Side-chain swaps in an antibody Fv against a Candida glabrata carrier domain

The target was the carrier domain of the L-2-aminoadipate reductase large subunit from Candida glabrata.

Target sequence: SEFNQQEREIRDLWLECLPTKPTSISPEDSFFDLGGHSILATKMIFTVKKQLNVELPLGTIFKYPTIKAFAAEVSRLK

Starting Fv, numbered sequentially along each chain: VH: QVQLQQPGTELVNPGASLKMSCKTSGYSPTPFFIHWVKQTPGQGLEWIGAIIFDYGRASYSQKFKGKATLTTDTSSSTAYMQLSSLTSEDSAVYYCAREEDPYFAYWGQGTSVTVSS VL: QIVLTQSPSSLAVSVGEKVTLSCKSSQSLFDKILDKNGLAWYQQKSGRSPKLLLHWASTRESGVPDRFTGSGSGTDFTLTISSVKAEDLAVYYCQQMYANPLTFGGGTKLEIK

Predicted structure:
Amino acid sequence: SEFNQQEREIRDLWLECLPTKPTSISPEDSFFDLGGHSILATKMIFTVKKQLNVELPLGTIFKYPTIKAFAAEVSRLK
Amino acid sequence: QVQLQQPGTELVNPGASLKMSCKTSGYSPTPFFIHWVKQTPGQGLEWIGAIIFDYGRASYSQKFKGKATLTTDTSSSTAYMQLSSLTSEDSAVYYCAREEDPYFAYWGQGTSVTVSS
Amino acid sequence: QIVLTQSPSSLAVSVGEKVTLSCKSSQSLFDKILDKNGLAWYQQKSGRSPKLLLHWASTRESGVPDRFTGSGSGTDFTLTISSVKAEDLAVYYCQQMYANPLTFGGGTKLEIK
């Protein structure tokens, strides 16, 4: 699947946060299936605030756990 | 106040399956994980896997893929773990733990599983 | 997977003594973005479930006495009990939450003379 611009930004941030990089990644992949967990979720929220200047509720990645869904929520709040 | 309730003892036959419960209470404004941990008597602790309670998404330790299946029933506030094809090596205490802080802050009292020979 | 090695495997001390328990990780648990280590310490008394004592290596959980302190970073971590009480009889486990699969150390059994 192709990534749009926001999805590419989120993908790159997720890859930075994950301790083990996946061999492939798509917009439909879940953060938690890629090895994400609570500490990494906290890290992701902090990173989005710092790098994209978007404040997200703590639970956002649990509600929108794919790159596609998470990126859409980030775009909505910009 | 978060509490986790597990049945105390399960006696099962080899080859059978067992579905054990972990009833959770206490409101959380954010999604949370229920983790499952195996403890063999006198031995250490092994992480089995975790499930996001509200969304039912599970992940597993490689050792327990095919052995354990995690599910949730949000209407009854209960998480479940099913163990399949039981052998004596599955005899252990199984804990559920609830993660709201990044770590396992709340633990059930454990279910002691004995697989008879 | 990340291996956590605890030492000693057991020890016996008198009430009032200082105790230092070691947990060593096969790889660094330090997260540069969070500036924190993904390590927790648990106390398990006989017949009971584990109780979380410390998270982020050194942050005490609410209600945990201040005689329990955590220190270390990266691969080497220490749990210190500054003045042991009889009620501290337990097995102590470290756990990493840095990467799946989550793993625990083998434990240190603390006995009171």
């Amino acid at each position: 699947s192709e990534f749009n611009q926001q999805e590419r930004e989120i993908r790159d941030l997720w890859l930075e946060c994950l301790p083990t990089k996946p061999t492939s990644i798509s917009p439909e992949d879940s953060f938690f299936d890629l090895g994400g967990h609570s500490i990494l979720a906290t890290k992701m929220i902090f990173t989005v605030k710092k790098q994209l200047n978007v404040e997200l509720p703590l639970g956002t990645i649990f509600k929108y756990p794919t790159i596609k869904a998470f990126a859409a929520e980030v775009s909505r709040l910009k | 106040q978060v509490q986790l309730q597990q049945p105390g003892t399960e006696l099962v036959n080899p080859g059978a399956s067992l579905k054990m419960s972990c009833k959770t209470s206490g409101y959380s404004p954010t999604p949370f994980f229920i983790h499952w941990v195996k403890q063999t008597p006198g031995q250490g602790l092994e992480w089995i896997g975790a499930i996001i309670f509200d969304y039912g998404r599970a992940s597993y330790s490689q050792k327990f893929k095919g052995k354990a299946t995690l599910t949730t029933d949000t209407s009854s506030s209960t998480a479940y773990m099913q163990l399949s094809s039981l052998t004596s090596e599955d005899s252990a205490v199984y804990y559920c733990a609830r993660e709201e802080d990044p770590y396992f802050a709340y633990w059930g009292q454990g279910t002691s599983v004995t697989v008879s020979s | 997977q990340i291996v956590l090695t605890q030492s000693p495997s057991s020890l016996a001390v008198s009430v009032g003594e200082k105790v230092t328990l070691s947990c060593k990780s096969s790889q660094s648990l330090f997260d540069k973005i969070l500036d924190k280590n993904g390590l927790a310490w648990y106390q398990q008394k006989s017949g009971r479930s584990p109780k979380l004592l410390l998270h982020w290596a050194s942050t005490r959980e609410s209600g945990v006495p201040d005689r329990f302190t955590g220190s270390g970073s990266g691969t080497d971590f220490t749990l210190t009990i500054s003045s042991v009480k009889a009620e501290d009889l337990a097995v102590y486990y470290c756990q990493q939450m840095y990467a799946n699969p989550l793993t625990f150390g083998g434990g240190t059994k603390l006995e009171i003379k």

Nothing here was measured experimentally; all structures and binding effects are computational predictions.

Design 1, VH Y55R + VL G38E, was a poorer predicted binder than the starting Fv, which remained the parent sequence. VH Tyr55 had rested against target Phe62 and Lys63, while VL Gly38 had no consistent target contact. The variant could not be placed reliably on the target, so the contacts did not reveal which new charge was responsible.

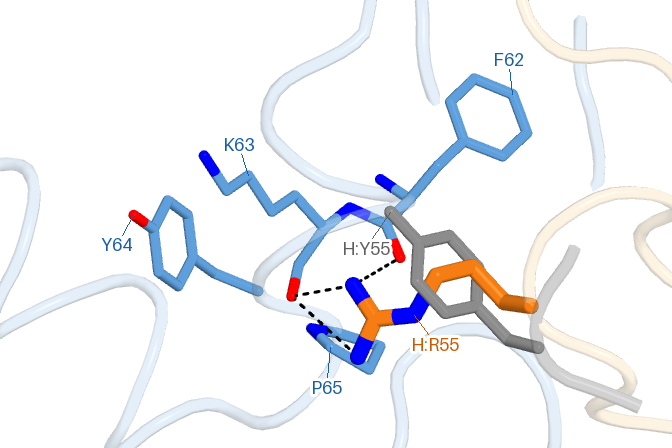
VH Y55R near target Phe62 and Lys63, with the old side chain in gray, the new one in orange and target residues in blue. Throughout, dashed lines are the polar contacts of just the one model drawn; the text follows the consensus of the predictions, so the two can differ.

Design 2 introduced VL L34I, and predicted affinity rose. Leucine had touched target Thr42 and Lys43; isoleucine kept both and added Phe46 on the same helix. Branching closer to the backbone probably suited this surface better. Elsewhere, VH Arg57 gained packing against target Asp33, and VL Asn100 against target His37. This became the parent sequence.

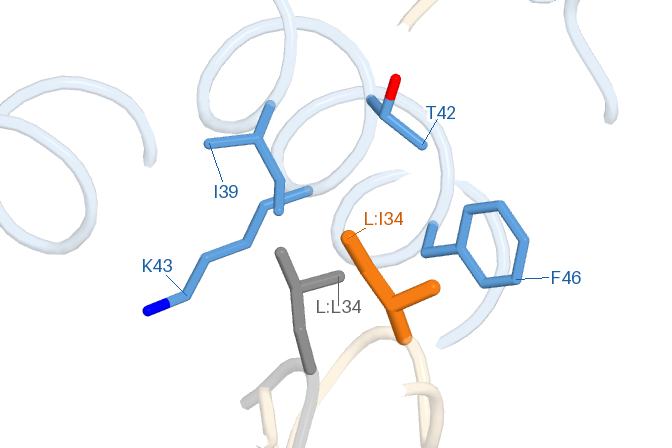
VL L34I beside target Thr42, Lys43 and Phe46.

Design 3, VH R57Y + VL N100Q, was predicted to be tolerated, with no clear gain. VH Tyr57 gave up arginine's salt bridge to target Asp33 but lay against both Phe32 and Asp33, and VL Gln100 kept the contact with target His37. VH Phe33 also reached that histidine, and the VL Ile33 backbone formed a hydrogen bond to target Lys50. These additions may have offset the lost charge pair. The parent sequence was unchanged.

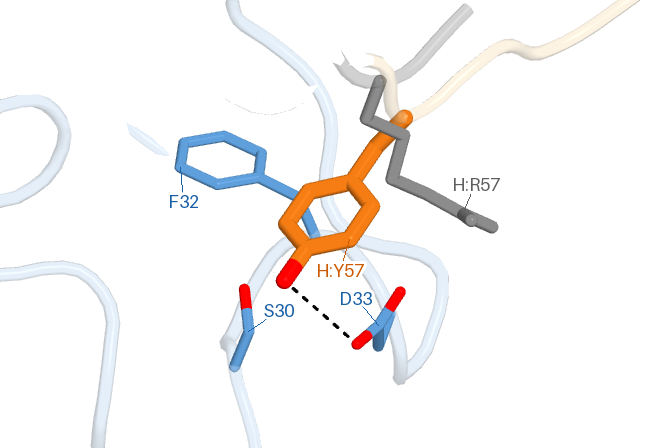
VH R57Y with target Ser30, Phe32 and Asp33.

In design 4, VH T30S + VL I33V left predicted affinity about level. VH Thr30 had only grazed target Gly59 and Lys63, whereas serine settled against Lys63. The shorter VL Val33 held target Lys43 and Phe46 but no longer reached Thr47. A small gain may have cancelled a small loss, and neither swap was kept.

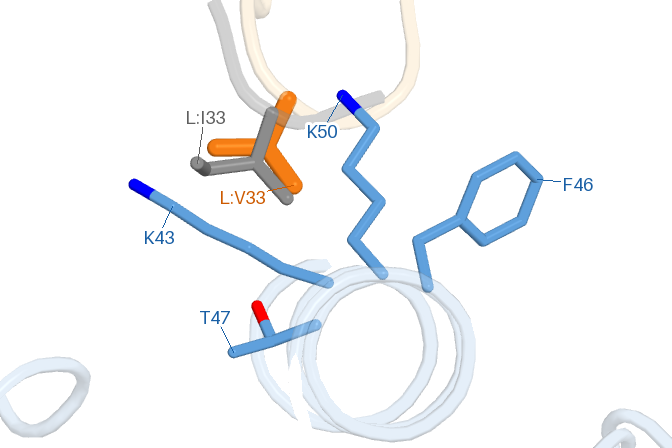
VL I33V facing target Lys43, Phe46 and Thr47.

Design 5 combined VH D101T + VL D31Y, and predicted affinity fell sharply. VH Asp101 had merely brushed target Thr42 and Leu58, but VL Asp31 had formed a salt bridge with target Lys43. Replacing that carboxylate with a bulky neutral ring was a plausible cause, although no dependable complex emerged and the swaps were not separated. Both were dropped.

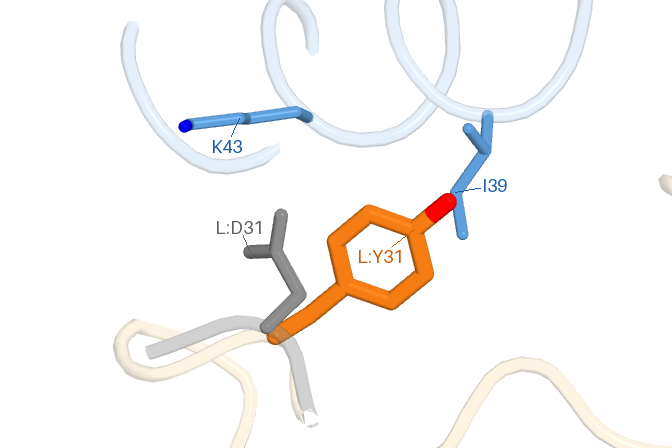
VL D31Y near target Ile39 and Lys43, with the variant overlaid on the parent's pose.

Design 6 tested VH R57Y alone, which was predicted to be severely damaging and was not retained. The swap removed the charge that paired with target Asp33, and the binding mode became uncertain. Since design 3 differed only by also carrying VL Gln100, the cost of this tyrosine appeared to depend on the rest of the interface.

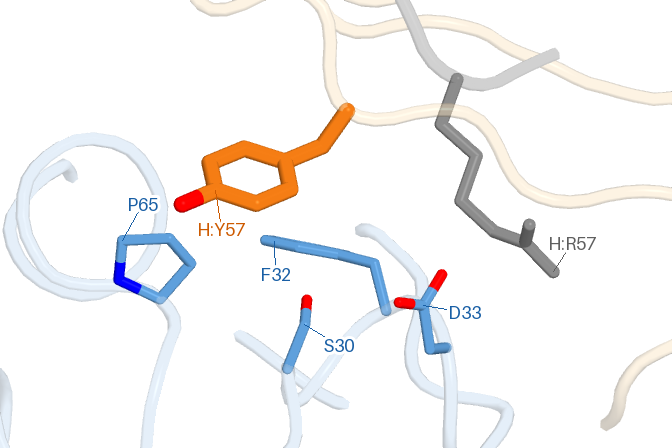
VH R57Y among target Ser30, Phe32, Asp33 and Pro65.

Design 7, VH R57E + VL D31S, was a much poorer predicted binder. The old side chains had made salt bridges to target Asp33 and Lys43, respectively. Glutamate would be expected to repel the aspartate, and serine could not balance the lysine's charge, but without a trustworthy pose this remained an inference. The parent sequence stood.

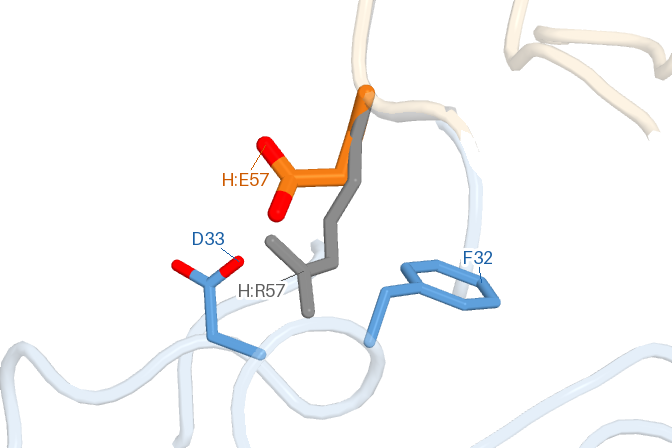
VH R57E near target Phe32 and Asp33, with the variant superimposed on the parent's pose.

In design 8, VH F32Y + VL N100Q was predicted to be advantageous. Neither ring at VH position 32 touched the target consistently, and VL Gln100 met target His37 as asparagine had. The contact changes lay elsewhere: VH Phe33 reached target His37, the backbones of VL Lys32 and Ile33 hydrogen-bonded to target Lys50, and VL Trp56 lost target Ile39. Similar gains in design 3 pointed toward the longer glutamine, though a contribution from VH Tyr32 could not be excluded. Both swaps entered the parent sequence.

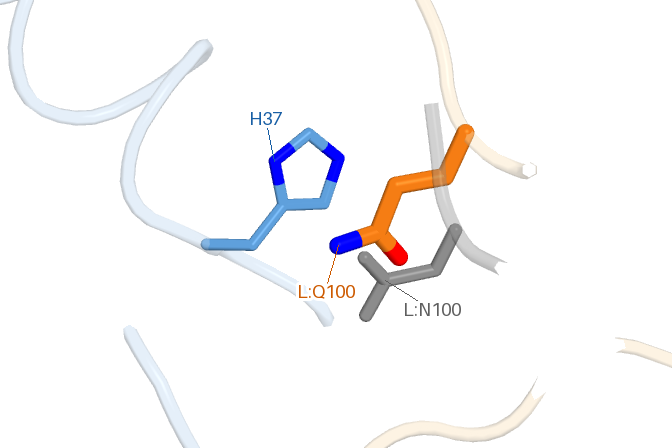
VL N100Q next to target His37.

With VL W56T in design 9, predicted affinity fell. Tryptophan had leaned on target Thr42, whereas threonine made no lasting contact, presumably because it was too short to span the gap that the indole had filled. Tryptophan stayed.

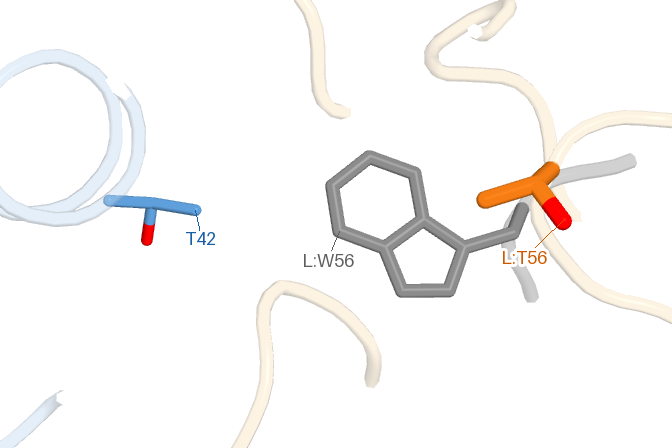
VL W56T opposite target Thr42.

Design 10, VL I34Y, was predicted to be harmful. Tyrosine still touched target Lys43 and Phe46, and VH Tyr55 gained target Phe62. However, VL Asp31 lost its packing against target Lys43, and the VL backbone hydrogen bonds to target Lys50 disappeared. The large ring probably displaced the surrounding loop, and isoleucine was retained.

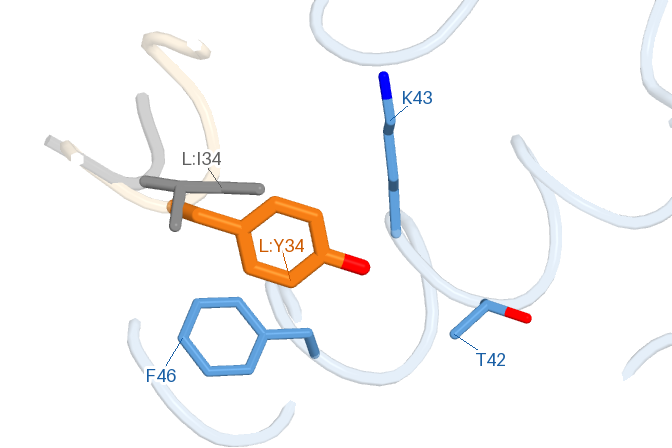
VL I34Y by target Thr42, Lys43 and Phe46, with the old binder overlaid on the new pose.

Design 11 paired VH Y55H + VL I33D and was a poorer predicted binder. In the parent sequence, VH Tyr55 hydrogen-bonded to target Ser30 and lay against target Phe32; histidine held neither. VL Asp33 formed a salt bridge with target Lys43 but surrendered isoleucine's contacts with target Phe46 and Thr47 and the backbone bond to Lys50. The new charge pair apparently could not cover the combined losses, even with VL Lys36 now touching target Phe46. Neither swap was kept.

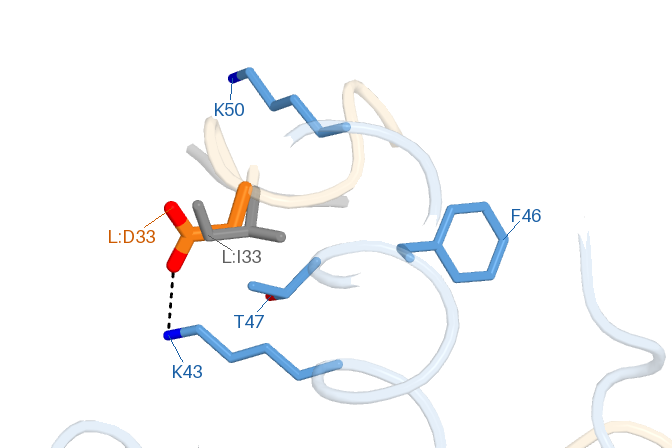
VL I33D alongside target Lys43, Phe46, Thr47 and Lys50.

For design 12, VL Y98H + VL Q100V, predicted affinity fell. Local contacts changed little: VL position 98 still skimmed target Ile39, and valine still met target His37. The pose shifted, though, bringing VH Tyr55 onto target Phe62 while removing the packing of VH Arg57 against target Asp33 and the VL Lys32 backbone bond to target Lys50. That shift may have explained the decline. The parent sequence was kept.

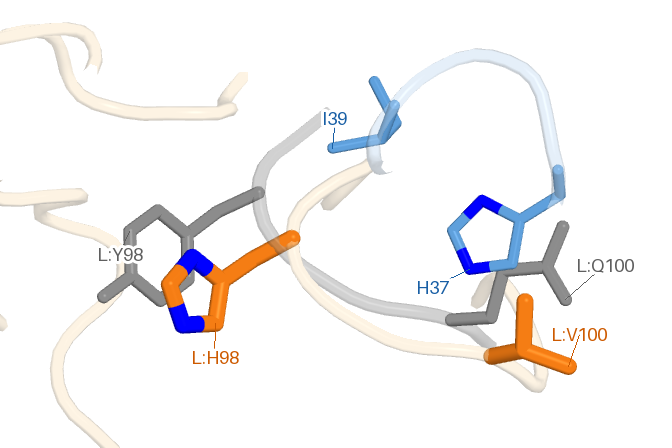
VL Y98H + VL Q100V with target His37 and Ile39.

Design 13, VH D101E + VH F104L, was a better predicted binder. VH Asp101 had scarcely reached target Leu58. Glutamate, one methylene longer, nestled against target Thr42, Leu58 and Phe62 and made hydrogen bonds to the Thr42 side chain and the backbones of Thr42 and Gly59. VH position 104 had no stable target contact before or after. The added reach was the likelier explanation, although neither swap was tested alone. Both joined the parent sequence.

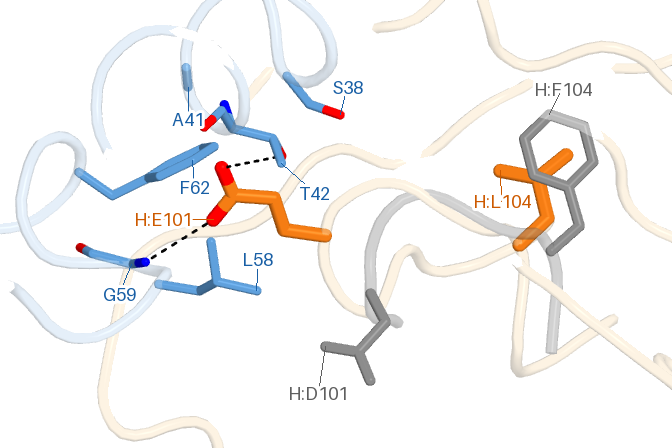
VH D101E + VH F104L with target Thr42, Leu58, Gly59 and Phe62.

In design 14, VL Q100K was predicted to be highly damaging. Lysine kept glutamine's contact with target His37, but VH Glu101 lost its packing and hydrogen bonds with target Thr42. The longer, positively charged side chain seemed to disturb the fit across the interface, and it was discarded.

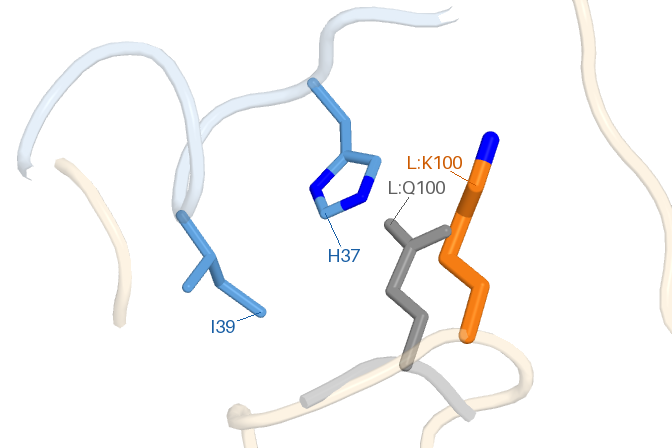
VL Q100K near target His37 and Ile39.

Design 15 carried VH Y55V + VH R57Y, and predicted affinity fell. VH position 55 traded a glancing contact with target Phe32 for one with Phe62. VH Arg57 had hydrogen-bonded to the backbones of target Phe32 and Asp33 in addition to making its salt bridge. Tyrosine instead lay against those residues and bonded to target Ser30, while the VL Lys32 backbone lost target Lys50. The new contacts seemingly fell short of the old, and the pair was dropped.

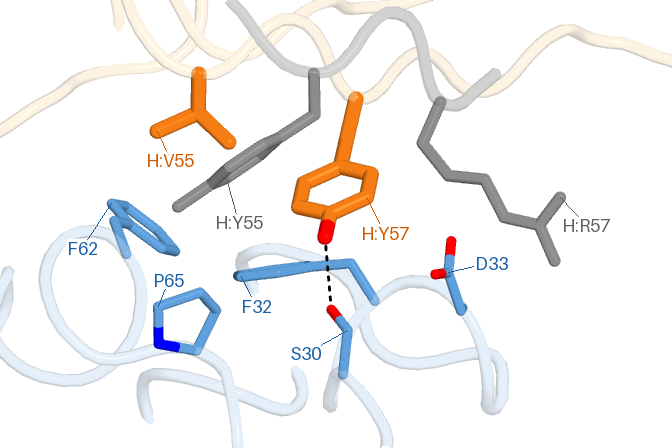
VH Y55V + VH R57Y near target Ser30, Phe32, Asp33 and Phe62.

Design 16, VH R57F + VH P102Q, was predicted to be very harmful. Phenylalanine touched target Phe32 but offered none of arginine's polar bonds. VH Pro102 had lightly brushed target Ser38, Ile39 and Thr42; glutamine pressed against Ile39 and Thr42 and hydrogen-bonded to the latter. Meanwhile, VH Glu101 lost its hold on that threonine, perhaps through competition or because the loop lacked proline's rigidity. The parent sequence did not change.

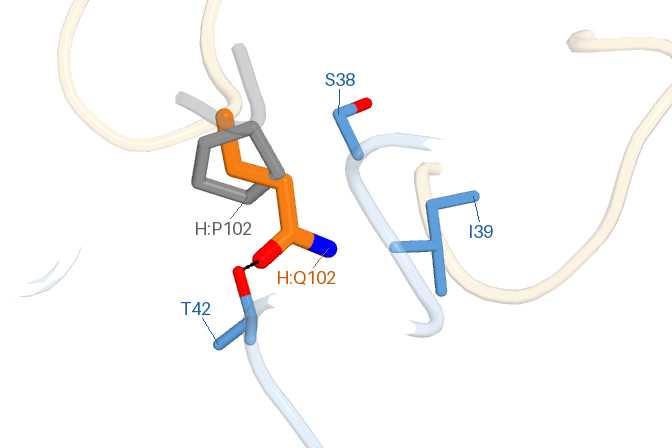
VH P102Q beside target Ser38, Ile39 and Thr42.

Design 17 combined VH R57Y + VL M97Y, and predicted affinity rose. VH Tyr57 exchanged arginine's salt bridge and hydrogen bonds for packing against target Phe32. VL Tyr97 sat against target Ile39, which methionine had hardly reached, and VL Ile34 and Trp56 also closed onto that residue. Fuller burial of this hydrophobic side chain may have outweighed the lost polar bonds, though the VL swap was never isolated. Both swaps were carried forward.

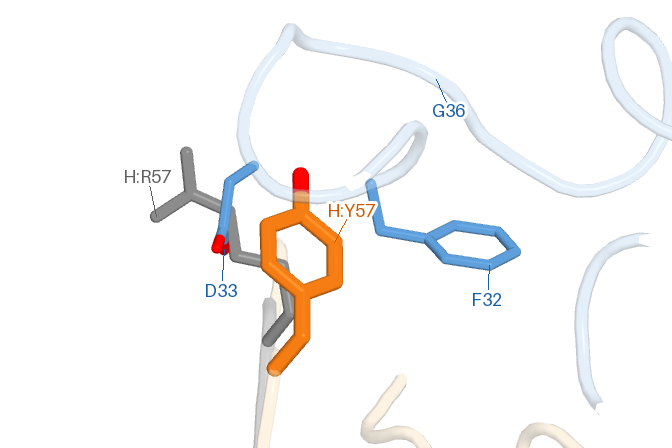
VH R57Y with target Phe32, Asp33 and Gly36.

Design 17 was the best overall, a far better predicted binder than the starting Fv, with a confidently modelled interface. It carried F32Y + R57Y + D101E + F104L in VH and L34I + M97Y + N100Q in VL.

Final sequence: VH: QVQLQQPGTELVNPGASLKMSCKTSGYSPTPYFIHWVKQTPGQGLEWIGAIIFDYGYASYSQKFKGKATLTTDTSSSTAYMQLSSLTSEDSAVYYCAREEEPYLAYWGQGTSVTVSS VL: QIVLTQSPSSLAVSVGEKVTLSCKSSQSLFDKIIDKNGLAWYQQKSGRSPKLLLHWASTRESGVPDRFTGSGSGTDFTLTISSVKAEDLAVYYCQQYYAQPLTFGGGTKLEIK

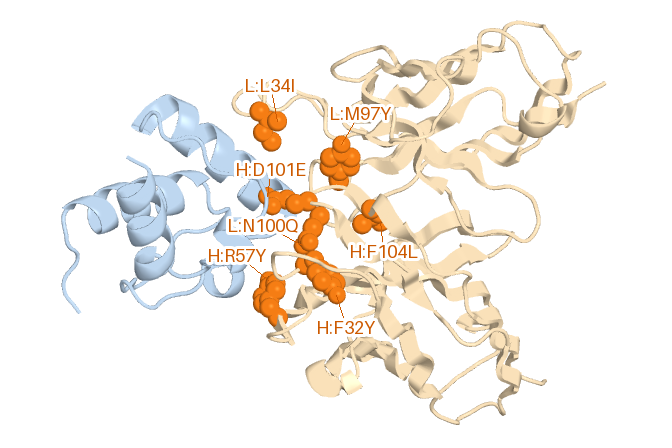
The whole final complex, with the target in pale blue, the binder in pale orange and side chains that differ from the start as orange spheres.

The predictions favored a binder that covered two hydrophobic areas of this target. VH Pro31, Phe33, Ile52, Tyr55 and Tyr57 supplied rings and aliphatic surface around target Phe32 and Phe62. Along the target helix bearing Ile39, Thr42 and Phe46, the preferred side chains were branched and aliphatic at VL positions 33 and 34, and large and aromatic at VL positions 56 and 97.

The favored polar contacts were VL Asp31 paired with target Lys43, VH Glu99 bonded to target Ser38, a neutral VL Gln100 against target His37, and a VH Glu101 long enough to reach target Thr42 and Gly59, with VH Pro102 retained beside it. VH position 57 depended on context: arginine paired with target Asp33, while tyrosine was part of a predicted gain only alongside VL Tyr97.

The predictions argued against a bulky ring at VL 34, a small residue at VL 56 and lysine at VL 100. Less directly, through paired swaps, they also disfavored replacing VL Asp31 or VH Tyr55, or placing an acid at VH 57 or VL 33. A swap that kept or added a contact of its own could still accompany lower predicted affinity when hydrogen bonds to target Thr42 or Lys50 were lost elsewhere.